Reading side-chain changes in an antibody Fv designed against CutA

The starting design is an antibody Fv modelled against the bacterial divalent-cation tolerance protein CutA, with loops from both chains resting on a patch of helices, strands and loops. All structures and binding effects here are predicted by computation; none has been measured.

Target sequence: MAEPFVVFVTAGSAEEAERIARALVEDKLAACVNLLAPIQSIYRWEGKVEQSEEVLLVVKTTSEAFEKLRARVIELHGYECPEVVGWSIQRGHGRYLRWIDESVRPTE

Starting design: VH: QVQLVQSGAEVKKPGASVKVSCKASGYTFTGYGINWMRQAPGQGLEWMGNIKPALRITTYADKFQGRVTFTLDTSISTAYMELSRLRSDDTAVYYCARPLNPRAPHIIAYWGQGTLVTVSS VL: DVVMTQSPLSLPVTLGQPASISCRSSQSLSLLGMSPRLHWYLQKPGQSPQLLIYLASKRFSGVPDRFSGSGSGTDFTLKISRVEAEDVGVYYCMQGHQFPFTFGQGTKLEIK

Predicted complex (target, then binder):
Amino acid sequence: MAEPFVVFVTAGSAEEAERIARALVEDKLAACVNLLAPIQSIYRWEGKVEQSEEVLLVVKTTSEAFEKLRARVIELHGYECPEVVGWSIQRGHGRYLRWIDESVRPTE
Amino acid sequence: QVQLVQSGAEVKKPGASVKVSCKASGYTFTGYGINWMRQAPGQGLEWMGNIKPALRITTYADKFQGRVTFTLDTSISTAYMELSRLRSDDTAVYYCARPLNPRAPHIIAYWGQGTLVTVSS
Amino acid sequence: DVVMTQSPLSLPVTLGQPASISCRSSQSLSLLGMSPRLHWYLQKPGQSPQLLIYLASKRFSGVPDRFSGSGSGTDFTLKISRVEAEDVGVYYCMQGHQFPFTFGQGTKLEIK
């Protein structure tokens, strides 16, 4: 069973977030993507503190799929440097984790 | 201050190609995408597509797919738009533009002065 | 493609009077509770377009407060509380909701 993995991606619009989420699931690079909107993002850019309205994508996938998932996000994303960060799921409901593993096929 | 300065007007014959330059200053060039629009005489604005500098990722509007190419020279902070197989209905003012900030690439905020391309036989 | 429809297409206005421009999109620009990706531009005679209002209601830097924007879903409005001579030009709405980005046909504002 591939290592279950969660990835955070942020997007600048609802249409972009939905488009990325659908592509990841359709391409079997993610089992599920939750869309949380709106979020407020506060960050430093060019010497100033900026604020933007974004959508947070919570992606359920596997560590094996991460690099293909990241590349696909970069291709679809409107940002020059999008957030794509992930970590291992240390514990979870076994049936759910098996469903993630069955749903993700990065080599197909 | 953000500034986009475009190359001068061009006159072309049908079937030729044109390459418009857009030199950026006053900001970190690779931190923002460049959008291209055009405006035929007496007509409205039409988005042609954009390019993301870091990986040279392009998005072209379907109408221009196969005829337009966006390129960059990051060493001189310059973007280029090349349109091939020109037709008389490609006569327009062509604009480059930059978004407001890197997390709002859809808010096209800073525009070049425009480049008139005239296609006539 | 998202079609943007402006009205009126021609808007003669007396100096000092209010003006209002409507923009309608063929699909909702208000999704997931996000601010609408609807922007307004002014193109003065002989100039490049300039951003006035973004996200339906936010004024861009340097834009006078006599300009205001409102709307949600498919219906958006730009208002000028008191028209000045420098406001002459063509006004465009634009959707940044999905590719390709699309503009309305334009509204030519003139002083009568």
């Amino acid at each position: 069973m591939a290592e279950p993995f969660v990835v955070f991606v942020t997007a600048g619009s609802a249409e972009e977030a939905e488009r990325i989420a659908r592509a990841l699931v359709e391409d079997k690079l993610a089992a599920c993507v939750n869309l949380l909107a709106p979020i407020q993002s506060i960050y430093r850019w060019e010497g100033k503190v900026e604020q933007s309205e974004e959508v947070l994508l919570v992606v359920k996938t596997t560590s094996e799929a991460f690099e293909k998932l990241r590349a696909r996000v970069i291709e679809l994303h409107g940002y020059e440097c999008p957030e794509v960060v992930g970590w291992s799921i240390q514990r979870g409901h076994g049936r759910y984790l098996r469903w993630i593993d069955e749903s993700v096929r990065p080599t197909e | 201050q953000v500034q986009l300065v475009q190359s001068g007007a061009e006159v072309k014959k049908p079937g030729a190609s044109v390459k418009v330059s857009c030199k950026a200053s006053g900001y970190t060039f690779t931190g923002y995408g460049i959008n291209w629009m055009r405006q035929a005489p007496g007509q409205g604005l039409e988005w042609m597509g954009n390019i993301k500098p870091a990986l040279r990722i392009t998005t072209y509007a379907d109408k221009f797919q196969g005829r337009v190419t966006f390129t960059l020279d990051t060493s001189i902070s310059t973007a280029y738009m090349e349109l091939s197989r020109l037709r008389s209905d490609d006569t327009a003012v062509y604009y480059c533009a930059r978004p407001l900030n890197p997390r709002a690439p859809h808010i096209i905020a800073y525009w070049g002065q425009g480049t008139l391309v005239t296609v006539s036989s | 493609d998202v079609v943007m429809t402006q009205s009126p297409l021609s808007l003669p206005v007396t100096l000092g009077q209010p003006a209002s421009i409507s923009c309608r999109s063929s699909q909702s620009l208000s999704l997931l509770g996000m601010s609408p990706r609807l922007h307004w531009y002014l193109q003065k005679p002989g100039q490049s377009p300039q951003l006035l209002i973004y996200l339906a209601s936010k004024r861009f830097s340097g834009v006078p407060d006599r300009f205001s924007g409102s709307g949600s879903g498919t219906d958006f409005t730009l208002k000028i509380s008191r028209v000045e001579a420098e406001d002459v030009g063509v006004y465009y709405c634009m959707q940044g909701h999905q590719f390709p980005f699309t503009f309305g046909q334009g509204t030519k504002l003139e002083i009568k």

Binder residues carry H: for heavy or L: for light, numbered sequentially along each chain, and unprefixed residues belong to the target. The heavy chain lies over Y43, W45, E46 and the stretch from I74 to E80. The light chain covers S13 to E15 and the surface around P38 and V55. Each trial is compared with the baseline, the best design so far.

Trial 1 is H:K52H. The lysine hydrogen-bonds to the backbone of I74 and H77 and rests against G78. With this change, the binder is expected to bind far less tightly. No reliable pose emerges, but histidine is probably too short to reach those backbone carbonyls as lysine does.

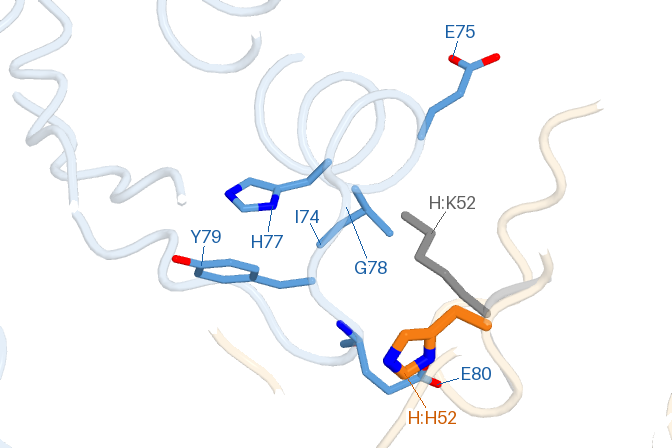
H:K52H is overlaid on the baseline pose near I74 to E80, with the old side chain gray, the new one orange and target residues blue. Each close-up shows one of several predicted models, with close polar atoms joined by dashes; the text follows the consensus of the predictions, so the two can differ.

Trial 2 is H:Y32W + H:L55R + H:R103M. The tyrosine hydrogen-bonds to W45 and E46, the leucine grazes I74, and the arginine lies against Y43 and Y79 while salt-bridging E54. According to the structural model, the combination greatly decreases binding. The variant cannot be placed with confidence. Methionine cannot form the salt bridge, but any of the changes could be responsible.

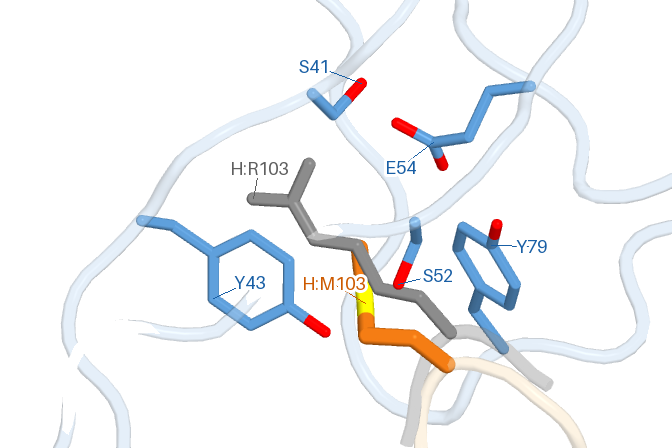
H:R103M is shown with S41, Y43, S52, E54 and Y79.

Trial 3 is H:H106R, at a CDR-H3 histidine that only brushes G12. Due to this change, the predicted interaction is greatly reinforced, and the variant becomes the baseline. Arginine meets S13 and salt-bridges E15, which likely outweighs having the positive R19 nearby. Elsewhere, H:T28 and H:N101 gain hydrogen bonds to E46 and S52, respectively.

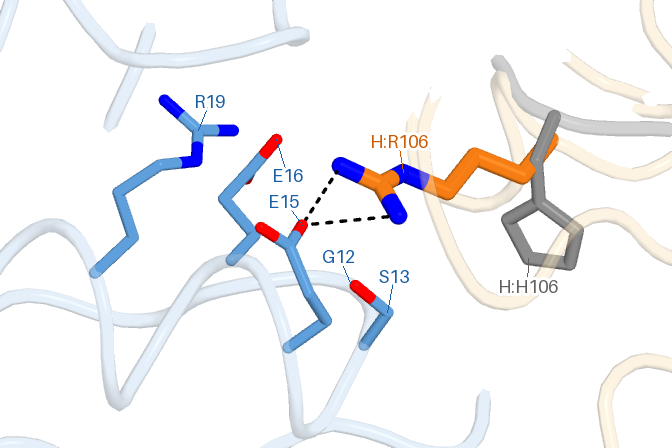
H:H106R is shown with G12, S13, E15, E16 and R19.

Trial 4 examines L:M34Q, where the CDR-L1 methionine nestles among A37, P38, E53, E54 and V55. Predicted binding is diminished by it. Glutamine hydrogen-bonds to E53 and the A14 backbone but leaves A37, P38 and E54. The polar contacts apparently do not repay the lost packing.

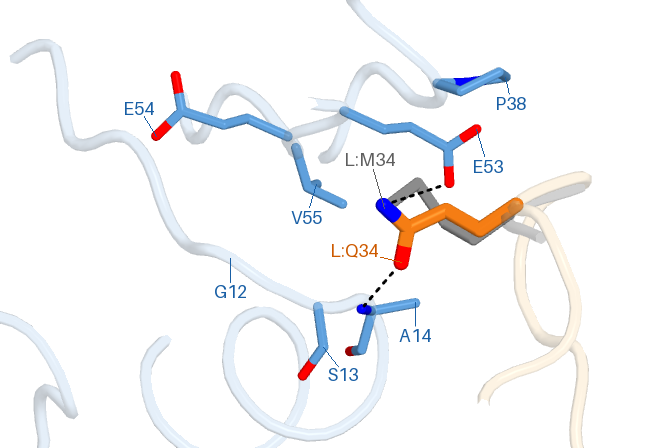
L:M34Q is shown with G12 to A14, P38 and E53 to V55.

Trial 5 is H:T28V + H:G31N + L:L32N. The threonine hydrogen-bonds to E46, the glycine skims W45 and E80, and the leucine sits against A14, L35 and V55. Under these changes, the modelled interface becomes much weaker. H:N31 reaches W45, but H:V28 has no lasting contact and L:N32 keeps only A14. Losing the hydroxyl and losing the hydrophobic packing are both plausible causes, and this trial cannot separate them.

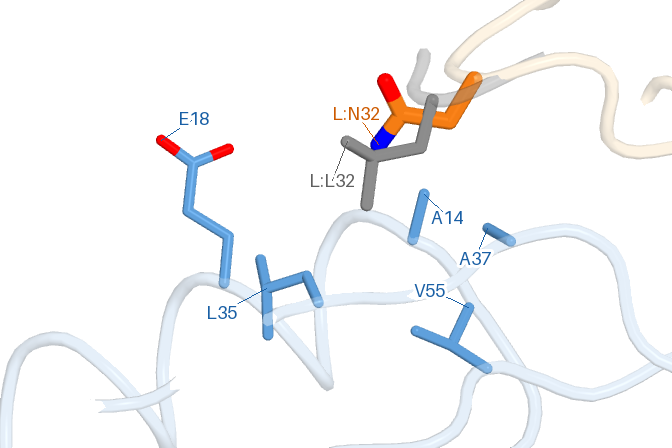
L:L32N is shown with A14, E18, L35, A37 and V55.

Trial 6 is L:R37Q. In the baseline, this CDR-L1 arginine salt-bridges E53 and hydrogen-bonds to the backbone of G12 and E53. With glutamine, the binder is expected to bind more tightly, so the change is carried forward. L:Q37 simply rests on S13, while H:K52 and H:I57 gain contacts with I74 and CDR-H3 loses some hydrogen bonds. These contacts do not clearly explain the gain.

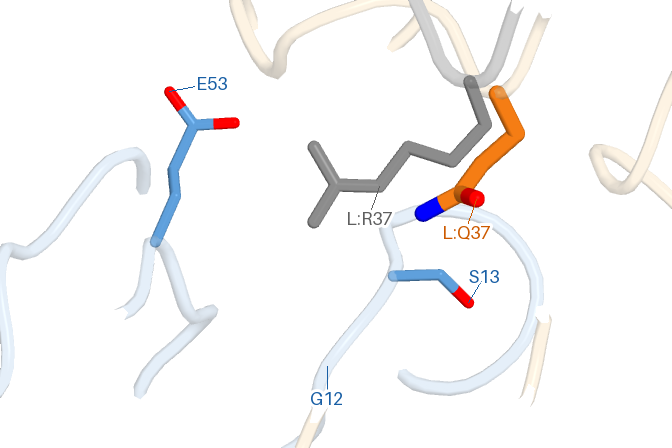
L:R37Q is shown with G12, S13 and E53.

Trial 7 is H:T30K + H:Y32N + H:R103W. The threonine grazes E80, the tyrosine hydrogen-bonds to W45 and E46, and the arginine contacts Y43, Y79 and E54. According to the model, this set decreases binding. Tryptophan lies against Y43, W45 and Y79 but offers E54 no charge, while H:K30 and H:N32 hardly reach E80. The added aromatic contact may not cover what is lost at H:32 and H:103.

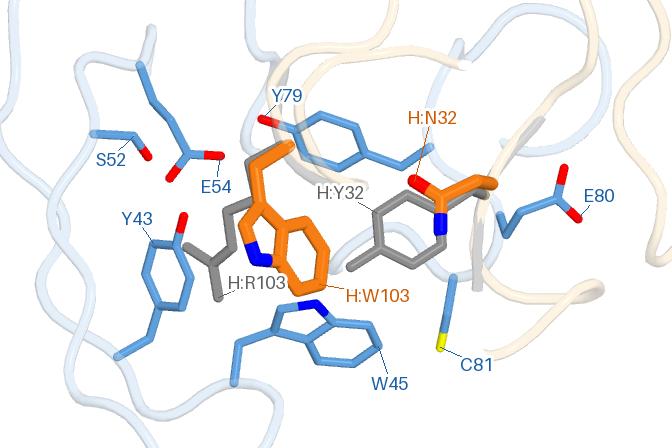
H:R103W + H:Y32N are shown with Y43, W45, S52, E54 and Y79 to C81.

Trial 8 is H:R106F. The arginine now hydrogen-bonds to S13 and salt-bridges E15 and E16. Due to the swap, the predicted interaction is undermined. Phenylalanine touches S13, E16 and G78, but a neutral ring is probably a poor substitute for a positive charge beside these glutamates.

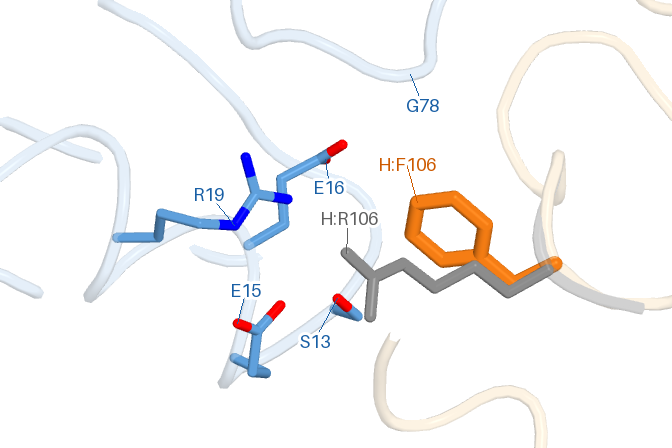
H:R106F is shown with S13, E15, E16, R19 and G78.

Trial 9 examines H:R106Y, replacing the same partner of S13, E15 and E16. Computed binding is diminished by it. Tyrosine leans on E16 and hydrogen-bonds to it. Since histidine, phenylalanine and tyrosine all trail arginine, the position seems to reward a positive charge with long reach.

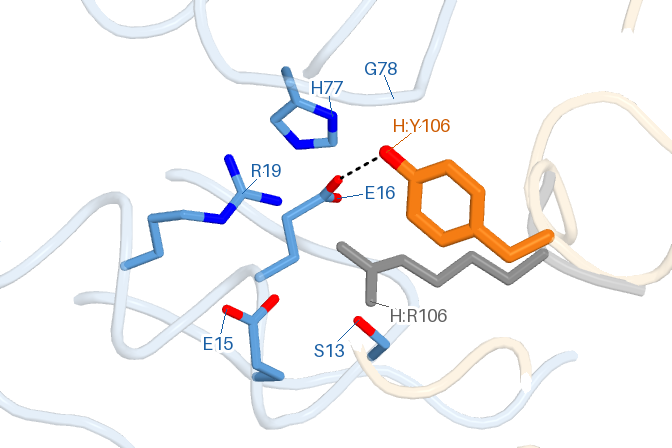
H:R106Y is shown with S13, E15, E16, R19, H77 and G78.

Trial 10 is L:L31S, at a CDR-L1 leucine touching A14 and E18. Under this change, the modelled interface is not appreciably stronger or weaker, and the baseline stays. Serine hydrogen-bonds to E18 and neighboring L:L32 also meets E18, which may offset the lost packing.

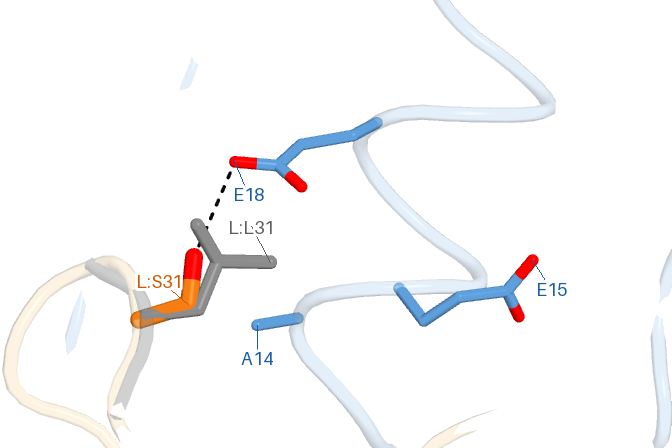
L:L31S is shown with A14, E15 and E18.

Trial 11 is L:L31A, trimming that same leucine beside A14 and E18. With alanine, the binder is expected to bind about as tightly, and leucine is retained. Alanine scarcely reaches A14, and L:L32 again picks up E18. Evidently neither leucine's bulk nor serine's hydroxyl matters much here.

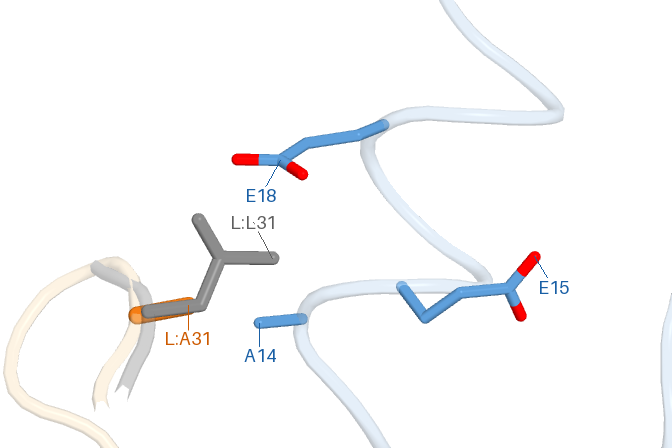
L:L31A is shown with A14, E15 and E18.

Trial 12 is H:P53L + H:L55N + H:N101G. The proline rests on E80, the leucine grazes I74, and the asparagine by now only brushes Y43 and S52. According to the structural model, the combination increases binding, and it becomes the baseline. The backbones of H:L53 and H:G33 gain hydrogen bonds to E80, while H:N55 stays marginal and H:G101 makes no stable contact. Replacing proline frees a backbone NH for the carboxylate, a plausible explanation, although no change is tested alone.

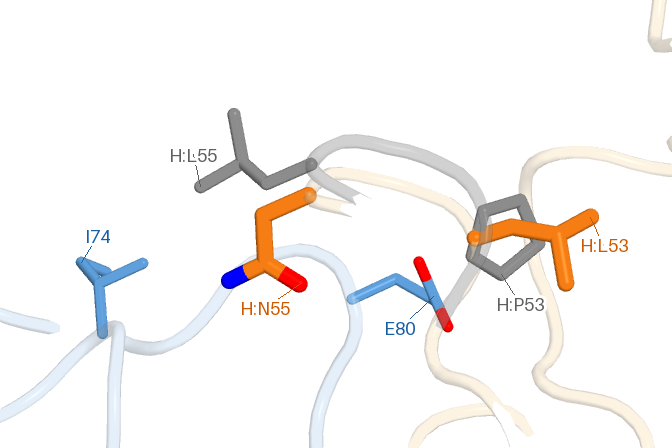
H:P53L + H:L55N are shown with I74 and E80.

Trial 13 is H:L53N + H:I57H + L:M34F. The leucine's backbone bonds to E80, the isoleucine lies against E75, and the methionine sits among A14, A37, P38 and E53 to V55. Due to these changes, the predicted interaction is severely undermined. H:N53 keeps the backbone bond, H:H57 nearly loses E75, and L:F34 leaves A37 while reaching G12 and S13. A rigid ring may fit less well than flexible methionine, but the contacts single out no cause.

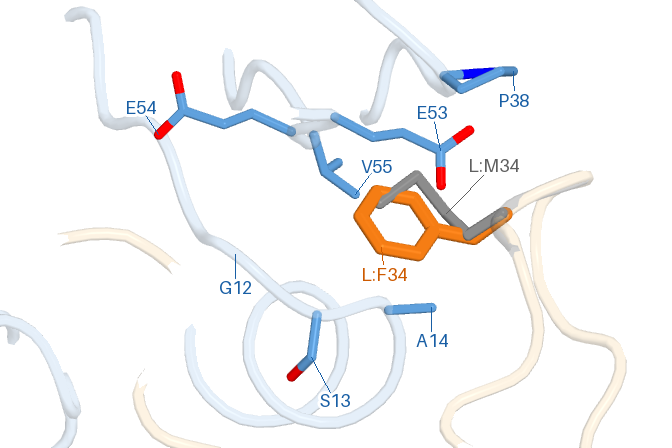
L:M34F is shown with G12 to A14, P38 and E53 to V55.

Trial 14 examines H:G31Y, at the CDR-H1 glycine that skims W45 and E80. Predicted binding is essentially unaffected, so glycine stays. Tyrosine does settle against W45, but that contact seems to add little.

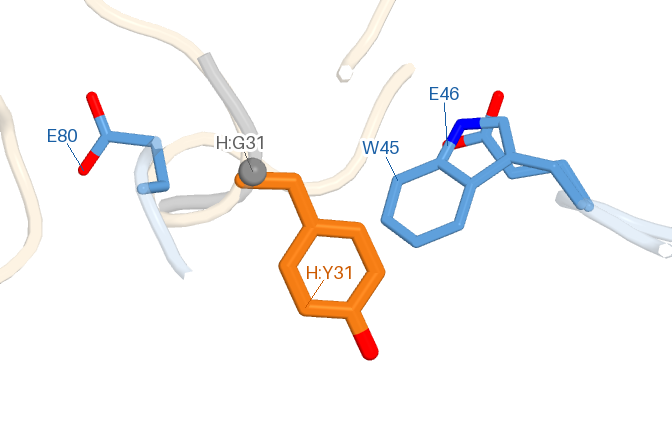
H:G31Y is shown with W45, E46 and E80.

Trial 15 is L:F99R, at a CDR-L3 phenylalanine in faint contact with R19. Under this change, the modelled interface keeps about the same strength, and the baseline stands. Arginine puts a like charge near R19, perhaps tolerated because water screens the pair.

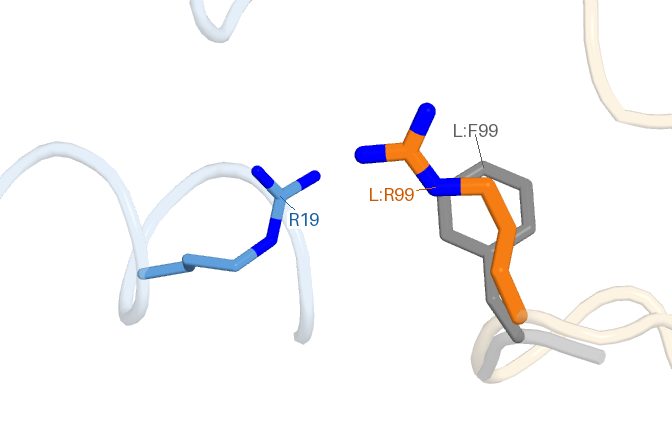
L:F99R is shown with R19.

The best design overall comes from trial 12 and carries H:P53L + H:L55N + H:N101G + H:H106R + L:R37Q. It is predicted to bind far better than the start, with a confidently modelled interface.

Final design: VH: QVQLVQSGAEVKKPGASVKVSCKASGYTFTGYGINWMRQAPGQGLEWMGNIKLANRITTYADKFQGRVTFTLDTSISTAYMELSRLRSDDTAVYYCARPLGPRAPRIIAYWGQGTLVTVSS VL: DVVMTQSPLSLPVTLGQPASISCRSSQSLSLLGMSPQLHWYLQKPGQSPQLLIYLASKRFSGVPDRFSGSGSGTDFTLKISRVEAEDVGVYYCMQGHQFPFTFGQGTKLEIK

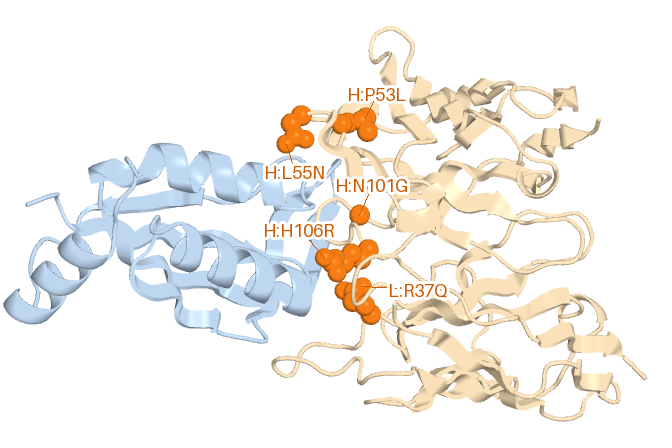
The whole final complex shows the target in pale blue, the binder in pale orange and the side chains that differ from the start as orange spheres.

On this glutamate-rich face of CutA, the predictions favor long, positive side chains at particular sites: arginine at H:106 for E15 and E16, and lysine at H:52 for the backbone of I74 and H77. Charge does not help everywhere, since glutamine is preferred to arginine at L:37. They also favor a flexible, hydrophobic methionine at L:34 against A37, P38 and V55.

Evidence from combined changes is less direct, but supports tyrosine at H:32 for W45 and E46, arginine at H:103 for Y43, Y79 and E54, leucine at L:32 for A14, L35 and V55, and a free backbone NH at H:53 for E80. H:31, L:31 and L:99 tolerate the replacements tried. The predictions argue against putting rings at H:52 or H:106, or trading the hydrophobic packing of L:M34, and probably L:L32, for polar contacts.